Designing a Minibinder for an HNH Endonuclease from Dialister

A surface made largely of loops and rich in lysine and arginine poses two chemical problems. A binder has to cover exposed nonpolar side chains and backbone that may be mobile, and it has to accommodate the positive charges scattered among them. The site considered here, on an HNH endonuclease from Dialister, was of this kind. The binder was a three-helix protein of 75 residues. All structures and binding effects described below were computed, and none was measured.

Target sequence, possibly one domain of the protein: MWRFKLSKNNYEKLKALVRDREGYISRAREYFNIIGELPPAYGGQIHHVEWRSHGGGDREDNLILLSFQLHDRVHSASRKERKELEAKFLSYLSCGEVEKWRSEHREELEALYRVAEEEMEKKKRNGCLPKKPKWAAF

Starting binder sequence: SKEAERLIAETKKNLIKMSIEELDDAIDYLSESIVVLKAMLARAGGTDPDLKTQIYQNTEAYNFATAVLDKKMAQ

Structure prediction before any mutation:
């Protein structure tokens, strides 16, 4: 399954949008209420809730700003604890304050995603395979 | 075929040596390759044996690469 991926420049734009999303007081409050700690004011890491290794894409509904400590905890947690954390992240991402933010930024988000979607459709239509790397023997 | 399996095994030997960053790049390549190959197979009527073999090879490598990456990230 294709892992939805933005260009480097567009991914940086999306990360900036996500960071600003978590930095606004009403959403930071919802973040705290659901996750149990404030989003970091500086630093931290943008985390893919569905991991990239599992096919998680570069989309706002799959990205959340975590402190470095919480990010490390997610990656070191037992399977049970990881699923509990993921449920909290998804609960935050679906809360009313985030949905309001998503609606307010819909056109900007869709513009970022449309570029990647159109590039993939062109590749599929034209049979444009990516350049074979040396490590792929087939 | 026997050759297809040999090339998969050779590819897996290359993948297991990779860093997290290299595996992430490999997974990007494999996921894109699979999507395009499947679209090509559909246009060819779903029966092209060379395209089926290529999809099989890329899928086996993808599954292996994701498993290796998961283990490295769990450490």
């Amino acid at each position: 399954m294709w892992r939805f991926k933005l260009s480097k420049n567009n991914y940086e734009k999306l990360k900036a949008l996500v960071r600003d999303r978590e930095g606004y007081i009403s959403r930071a409050r919802e973040y705290f209420n659901i996750i149990g700690e404030l989003p970091p004011a500086y630093g931290g890491q943008i985390h893919h809730v569905e991991w990239r290794s599992h096919g998680g894409g570069d989309r706002e509904d799959n990205l959340i700003l975590l402190s470095f400590q919480l990010h490390d905890r997610v990656h070191s947690a037992s399977r049970k604890e990881r699923k509990e954390l993921e449920a909290k992240f998804l609960s935050y991402l679906s809360c009313g304050e985030v949905e309001k933010w998503r609606s307010e930024h819909r056109e900007e988000l869709e513009a970022l995603y449309r570029v990647a979607e159109e590039e993939m459709e062109k590749k599929k239509r034209n049979g444009c395979l990516p350049k074979k790397p040396k490590w792929a023997a087939f | 075929s026997k050759e297809a399996e040999r090339l998969i095994a050779e590819t897996k030997k290359n993948l297991i040596k990779m860093s997290i960053e290299e595996l992430d790049d490999a997974i990007d390549y494999l996921s894109e390759s699979i999507v395009v190959l499947k679209a090509m197979l559909a246009r060819a009527g779903g029966t092209d044996p060379d395209l089926k073999t290529q999809i099989y090879q890329n899928t086996e490598a993808y599954n292996f690469a994701t498993a290796v990456l998961d283990k490295k990230m769990a450490q």

In the starting model, binder helix 1 lay against W135, A137 and F138 at the target's C-terminus. Helix 2 carried most of the interface. Its D24 and D28 faced basic target residues, including R3 and R52, and its later turns followed the target from the helix bearing M120, K123 and K124 into the loop bearing L129 and P130. Helix 3 reached target F138 and the loop from W51 to H54. Each mutant was made from the best design available at that point, called the baseline, and was compared with it. All mutations were in the binder.

Mutant 1. V36I left the predicted stability of the complex about unchanged. In the middle of helix 2, V36 had packed against target K123, G127 and L129. Isoleucine, which is also β-branched but one carbon larger, kept all three contacts and reached target C128. Elsewhere, binder D24 lost its bonds to target R3. The site evidently had room for the extra carbon without rewarding it, and the starting design remained the baseline.

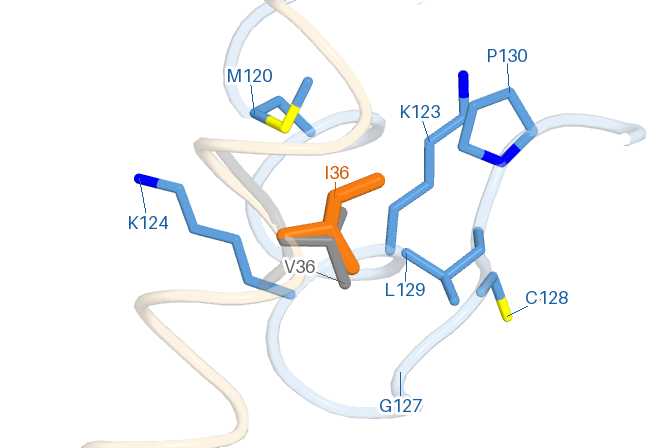
V36I beside target K123, G127, C128 and L129, with the old side chain in gray, the new one in orange and target residues in blue. The close-ups each come from a single predicted structure, whose polar contacts are dashed; the description keeps to bonds found in a majority of the models.

Mutant 2. With L7A, Y62H and D70Y together, the predicted strength of binding shrank greatly. On helix 3, D70 had formed hydrogen bonds to target S53 and H54, whereas the tyrosine made neither and only grazed target H71. Alanine at position 7 of helix 1 still touched target A137 and F138, and H62 on helix 3 settled against target S53. Replacing a small hydrogen-bond acceptor with a bulky ring was a plausible cause, but the three mutations were not tested separately. None was kept.

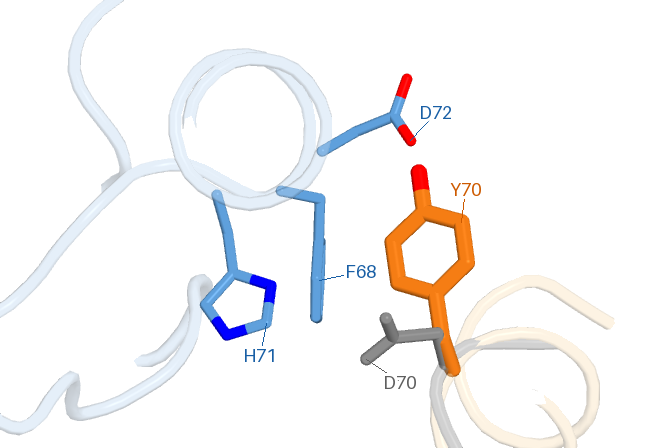
D70Y near target F68, H71 and D72, with the old binder superimposed on the new pose.

Mutant 3. E32Q pushed predicted binding sharply downward. E32, on helix 2, had formed a salt bridge with target K123 while lying against target M120 and P130. Glutamine has nearly the same shape but no charge, and it gave up all these contacts for one with target W2. Binder V36 also lost touch with K123. Because this was a single substitution, it suggested that the carboxylate held this part of the helix against the target's basic surface. Glutamate was retained.

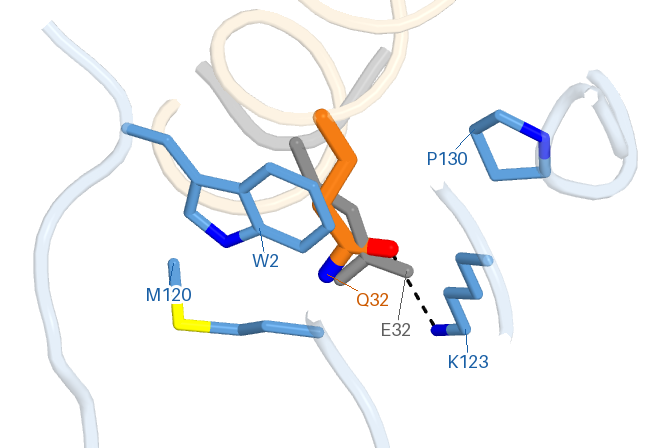
E32Q with target W2, M120, K123 and P130.

Mutant 4. The combination of S31Q, V35I and R43E was predicted to bind far more weakly than the baseline. All three positions lay on helix 2. R43 had donated hydrogen bonds to the backbone of target K124 and R125, which a glutamate side chain cannot do, and E43 found no lasting contact. I35 left target M120 and K124 and packed on target M1 and W2, while position 31 remained marginal. The missing donor and the displaced packing could each have contributed, and the set was discarded.

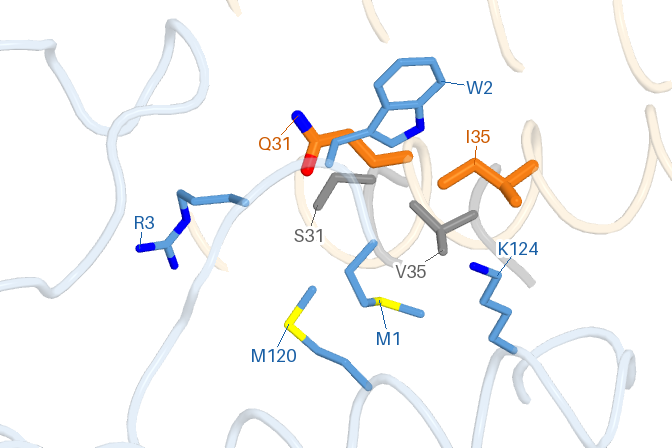
V35I and S31Q with target M1, W2, R3, M120 and K124.

Mutant 5. E10L, L15A and V36Y produced far weaker predicted binding. The complex could not be modelled reliably, so only the old contacts offered clues. On helix 1, E10 had rested against target A137 and L15 against target W135. Alanine would cover less of that tryptophan, and tyrosine might be too large for the space that V36 had occupied beside target G127 and L129. Both explanations remained conjecture, and the baseline stood.

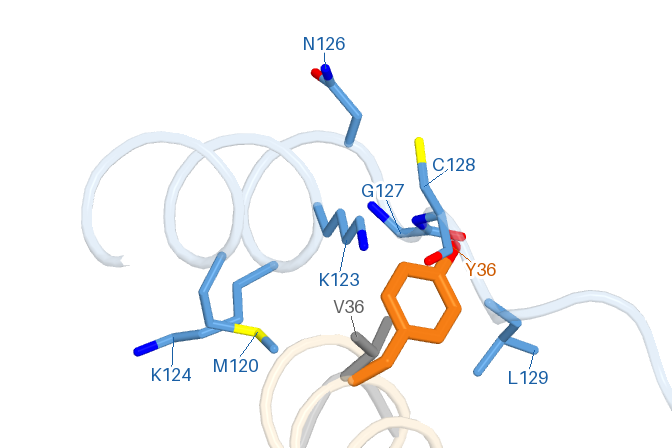
V36Y superimposed on the earlier design's pose, near target K123, G127, C128 and L129.

Mutant 6. The mutant carrying V36A, A61L and A74L probably bound much worse, according to the prediction. Again, no trustworthy arrangement of the two chains emerged. Alanine at position 36 would remove much of the surface that had met target K123 and L129. On helix 3, leucine would add bulk where A61 already touched target F138, whereas A74 had made no consistent target contact. A cavity at one site or crowding at the other might account for the result. These mutations were not carried forward.

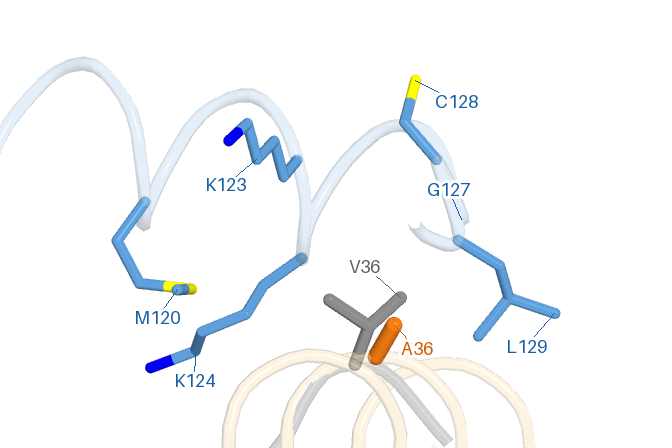
V36A superimposed on the earlier design's pose, near target K123, G127, C128 and L129.

Mutant 7. Y29F, L69Q and D70K strongly destabilized the modelled complex, whose geometry became too uncertain to interpret. Y29 of helix 2 had packed against target P130, K132, P133 and W135, and phenylalanine preserved its ring but removed its hydroxyl. On helix 3, L69 had touched target S53, and lysine reversed the charge of D70, the hydrogen-bond partner of target S53 and H54. As in mutant 2, a large predicted loss accompanied the replacement of D70, although other mutations again shared the responsibility. The baseline was unchanged.

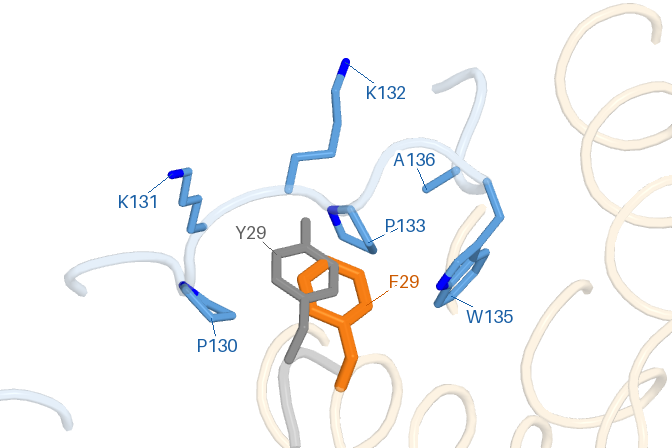
Y29F with target P130, K132, P133 and W135.

Mutant 8. With D24N, V36S and R43Y, the computed strength of binding fell steeply. The binder shifted on the target, and contacts weakened along helix 2. Neutral N24 lacked the salt bridges that D24 had made to target R3 and R52. Small, polar S36 retained only target L129 of the valine's three partners, and Y43 did not replace the arginine's hydrogen bonds to the target backbone. With both ends and the middle of the helix altered, no single cause could be assigned. The mutant was dropped.

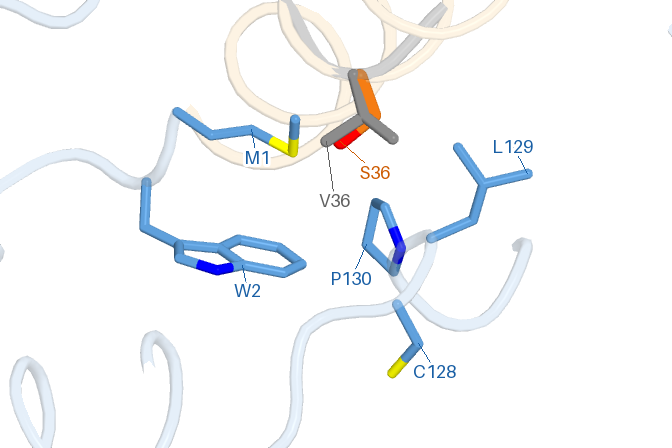
V36S near target C128, L129 and P130, with the old binder superimposed on the new pose.

Mutant 9. R43K moved predicted binding in neither direction to any real extent. Near the end of helix 2, arginine had bonded to the backbone of both K124 and R125 of the target, and lysine kept the bond to R125. Binder S31 also gained a hydrogen bond to the backbone of target R3. A flexible side chain with a donor at its tip apparently sufficed at position 43. With no advantage to lysine, the baseline kept arginine.

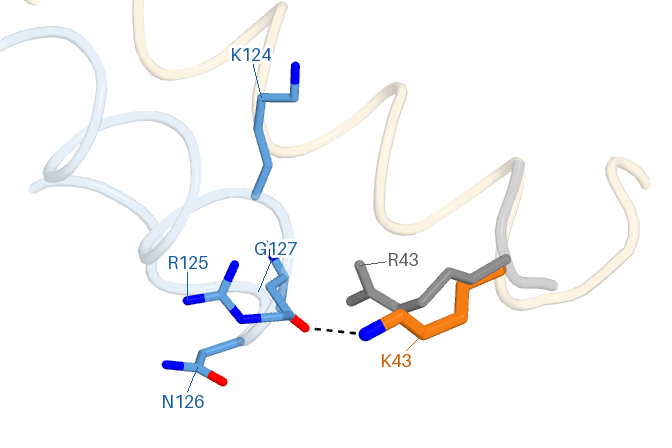
R43K with target K124, R125, N126 and G127.

Mutant 10. For L69H, predicted binding was stronger than that of the baseline. Leucine on helix 3 had simply rested against target S53. Histidine preserved that contact and added a hydrogen bond to the same residue, which probably made it a better match for this polar loop. The acidic start of helix 2 also rearranged: binder D25 gained a salt bridge with target R52, while D24 lost its bonds to target R3. The L69H mutant became the new baseline.

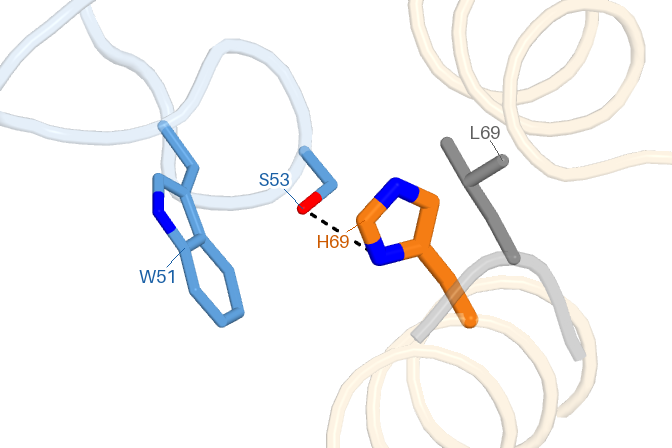
L69H with target W51 and S53.

Mutant 11. Adding V35T, V36I and R43Q produced tighter predicted binding. On helix 2, V35 had packed against target W2 and K124. Threonine, similar in shape but bearing a hydroxyl, stayed against W2 and formed a hydrogen bond to its backbone. I36 touched the same four target residues as valine did in this baseline. Q43 kept the hydrogen bond to the backbone of target K124, though not to R125, and removed a positive charge from beside those basic residues. Since V36I alone had been neutral in the starting design, the new hydrogen bond and reduced repulsion were reasonable explanations, but neither was isolated. All three mutations joined L69H in the baseline.

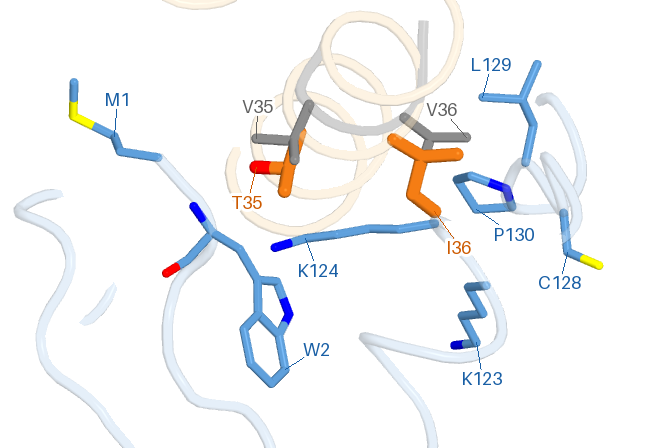
V36I and V35T with target W2, K123, K124, C128 and L129.

Mutant 12. The prediction for L7K, A61S and T66I was that the mutant probably bound much worse. The contacts did little to explain this. K7 on helix 1 still packed on target A137 and F138, S61 on helix 3 still met F138, and I66, like the threonine before it, only brushed target S53. Two nonpolar neighbors of F138 had become polar, however, which might have made burial of its ring less favorable. The baseline was retained.

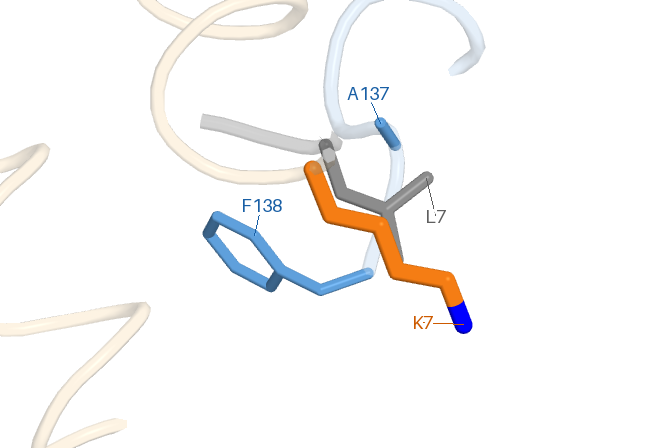
L7K with target A137 and F138.

Mutant 13. L15F left the modelled complex about as stable as before. Leucine and phenylalanine at this helix 1 position both packed against target W135, and no other contact changed. Either large nonpolar side chain seemed able to cover the indole, with no evident benefit from a second aromatic ring. Leucine stayed in the baseline.

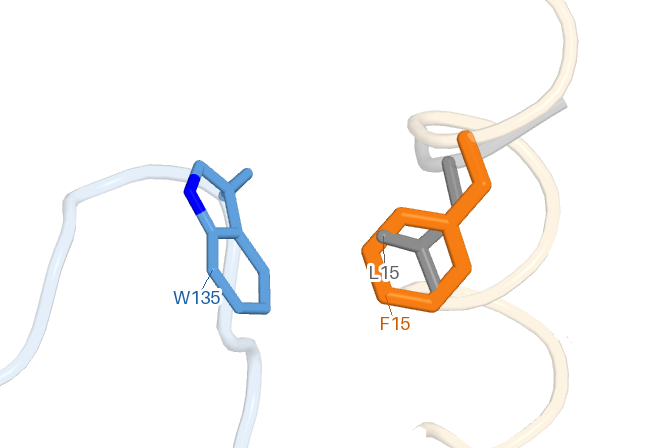
L15F with target W135.

Mutant 14. With A26W, the predicted strength of binding declined. The small A26, early in helix 2, had lain against target W135. Tryptophan instead contacted target K132, P133 and F138, and the neighboring interface reorganized. Binder N14 and M18 now met F138 and binder E22 met W135, while L7 lost both its target partners and E10 lost A137. The large ring appeared to have displaced the target's tail from its original seat, and the new contacts did not compensate. Alanine was kept.

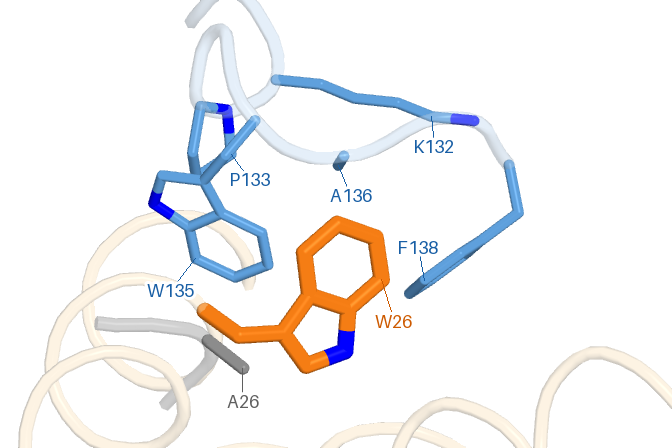
A26W with target K132, P133, W135 and F138.

Mutant 15. M18I left predicted binding essentially where it was. Methionine, in the loop between helices 1 and 2, had packed on target W135, whereas the shorter, branched isoleucine scarcely reached it. This contact was probably peripheral, since several other binder residues still surrounded the tryptophan. The mutation was not adopted.

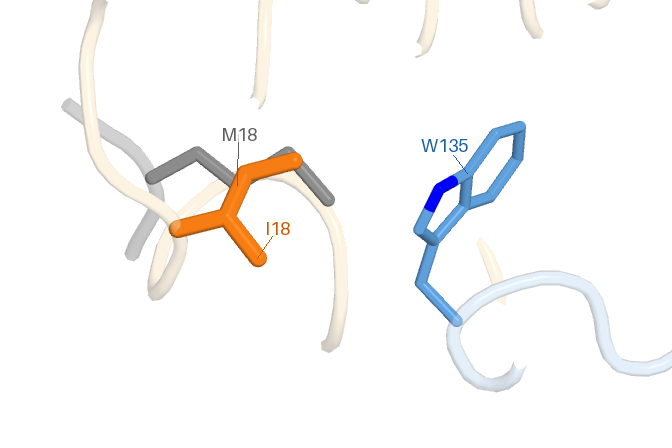
M18I with target W135.

Mutant 16. For A39P, computed binding was far weaker than that of the baseline. A39 on helix 2 had packed against target K124, a contact that proline almost lost. One turn away, binder Q43 lost its hydrogen bond to the K124 backbone, and farther back E32 lost contact with target M120. Proline lacks the amide hydrogen needed within a helix, so local distortion was the likely cause. Binder T35 gained contact with K124 and D28 gained a salt bridge with target K5, apparently without offsetting it. The baseline remained as it was.

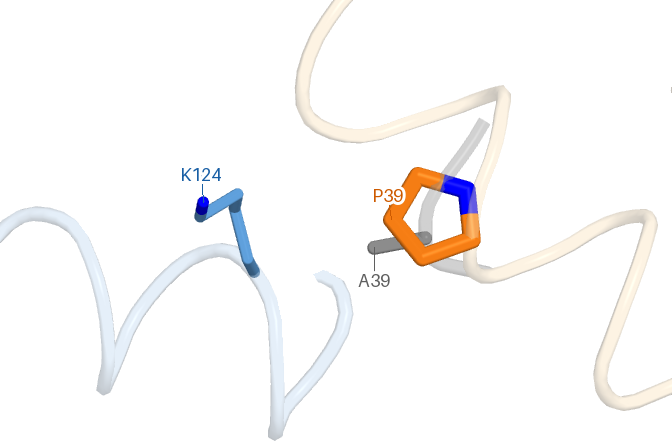
A39P with target K124.

The best design overall was mutant 11, which differed from the start by V35T, V36I, R43Q and L69H. Its predicted binding was far better than that of the starting design, and its interface was modelled with confidence.

Final binder sequence: SKEAERLIAETKKNLIKMSIEELDDAIDYLSESITILKAMLAQAGGTDPDLKTQIYQNTEAYNFATAVHDKKMAQ

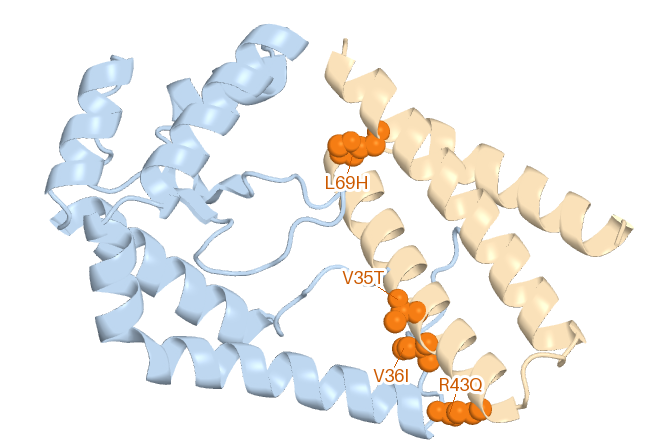
The whole final complex, with the target in pale blue, the binder in pale orange and the side chains that differ from the start as orange spheres.

Taken together, the predictions favored an unbroken helix 2 with acidic side chains facing the target's basic ones. The clearest case was binder E32, paired with target K123, while binder D25 and D28 served target R52 and R3. Binder position 36 suited a medium-sized branched hydrophobe, valine or isoleucine, against the target loop from G127 to L129. Around target W135 and F138, the favored design kept the nonpolar surfaces of binder L7, L15, Y29, L30 and A61, with a small residue at position 26. Positions 15 and 18 allowed some variation.

Where the target offered backbone or polar groups, the predictions favored hydrogen-bonding partners: histidine at binder position 69 for target S53, aspartate at 70 for target H54 and, as part of one combined change, threonine at 35 for target W2 and glutamine at 43 for target K124. They argued directly against neutralizing position 32, placing tryptophan at 26 or placing proline at 39. On the less certain evidence of combined mutations, they also disfavored very small or aromatic residues at 36, glutamate or tyrosine at 43, replacement of D70, and polar side chains at 7 and 61 beside target F138.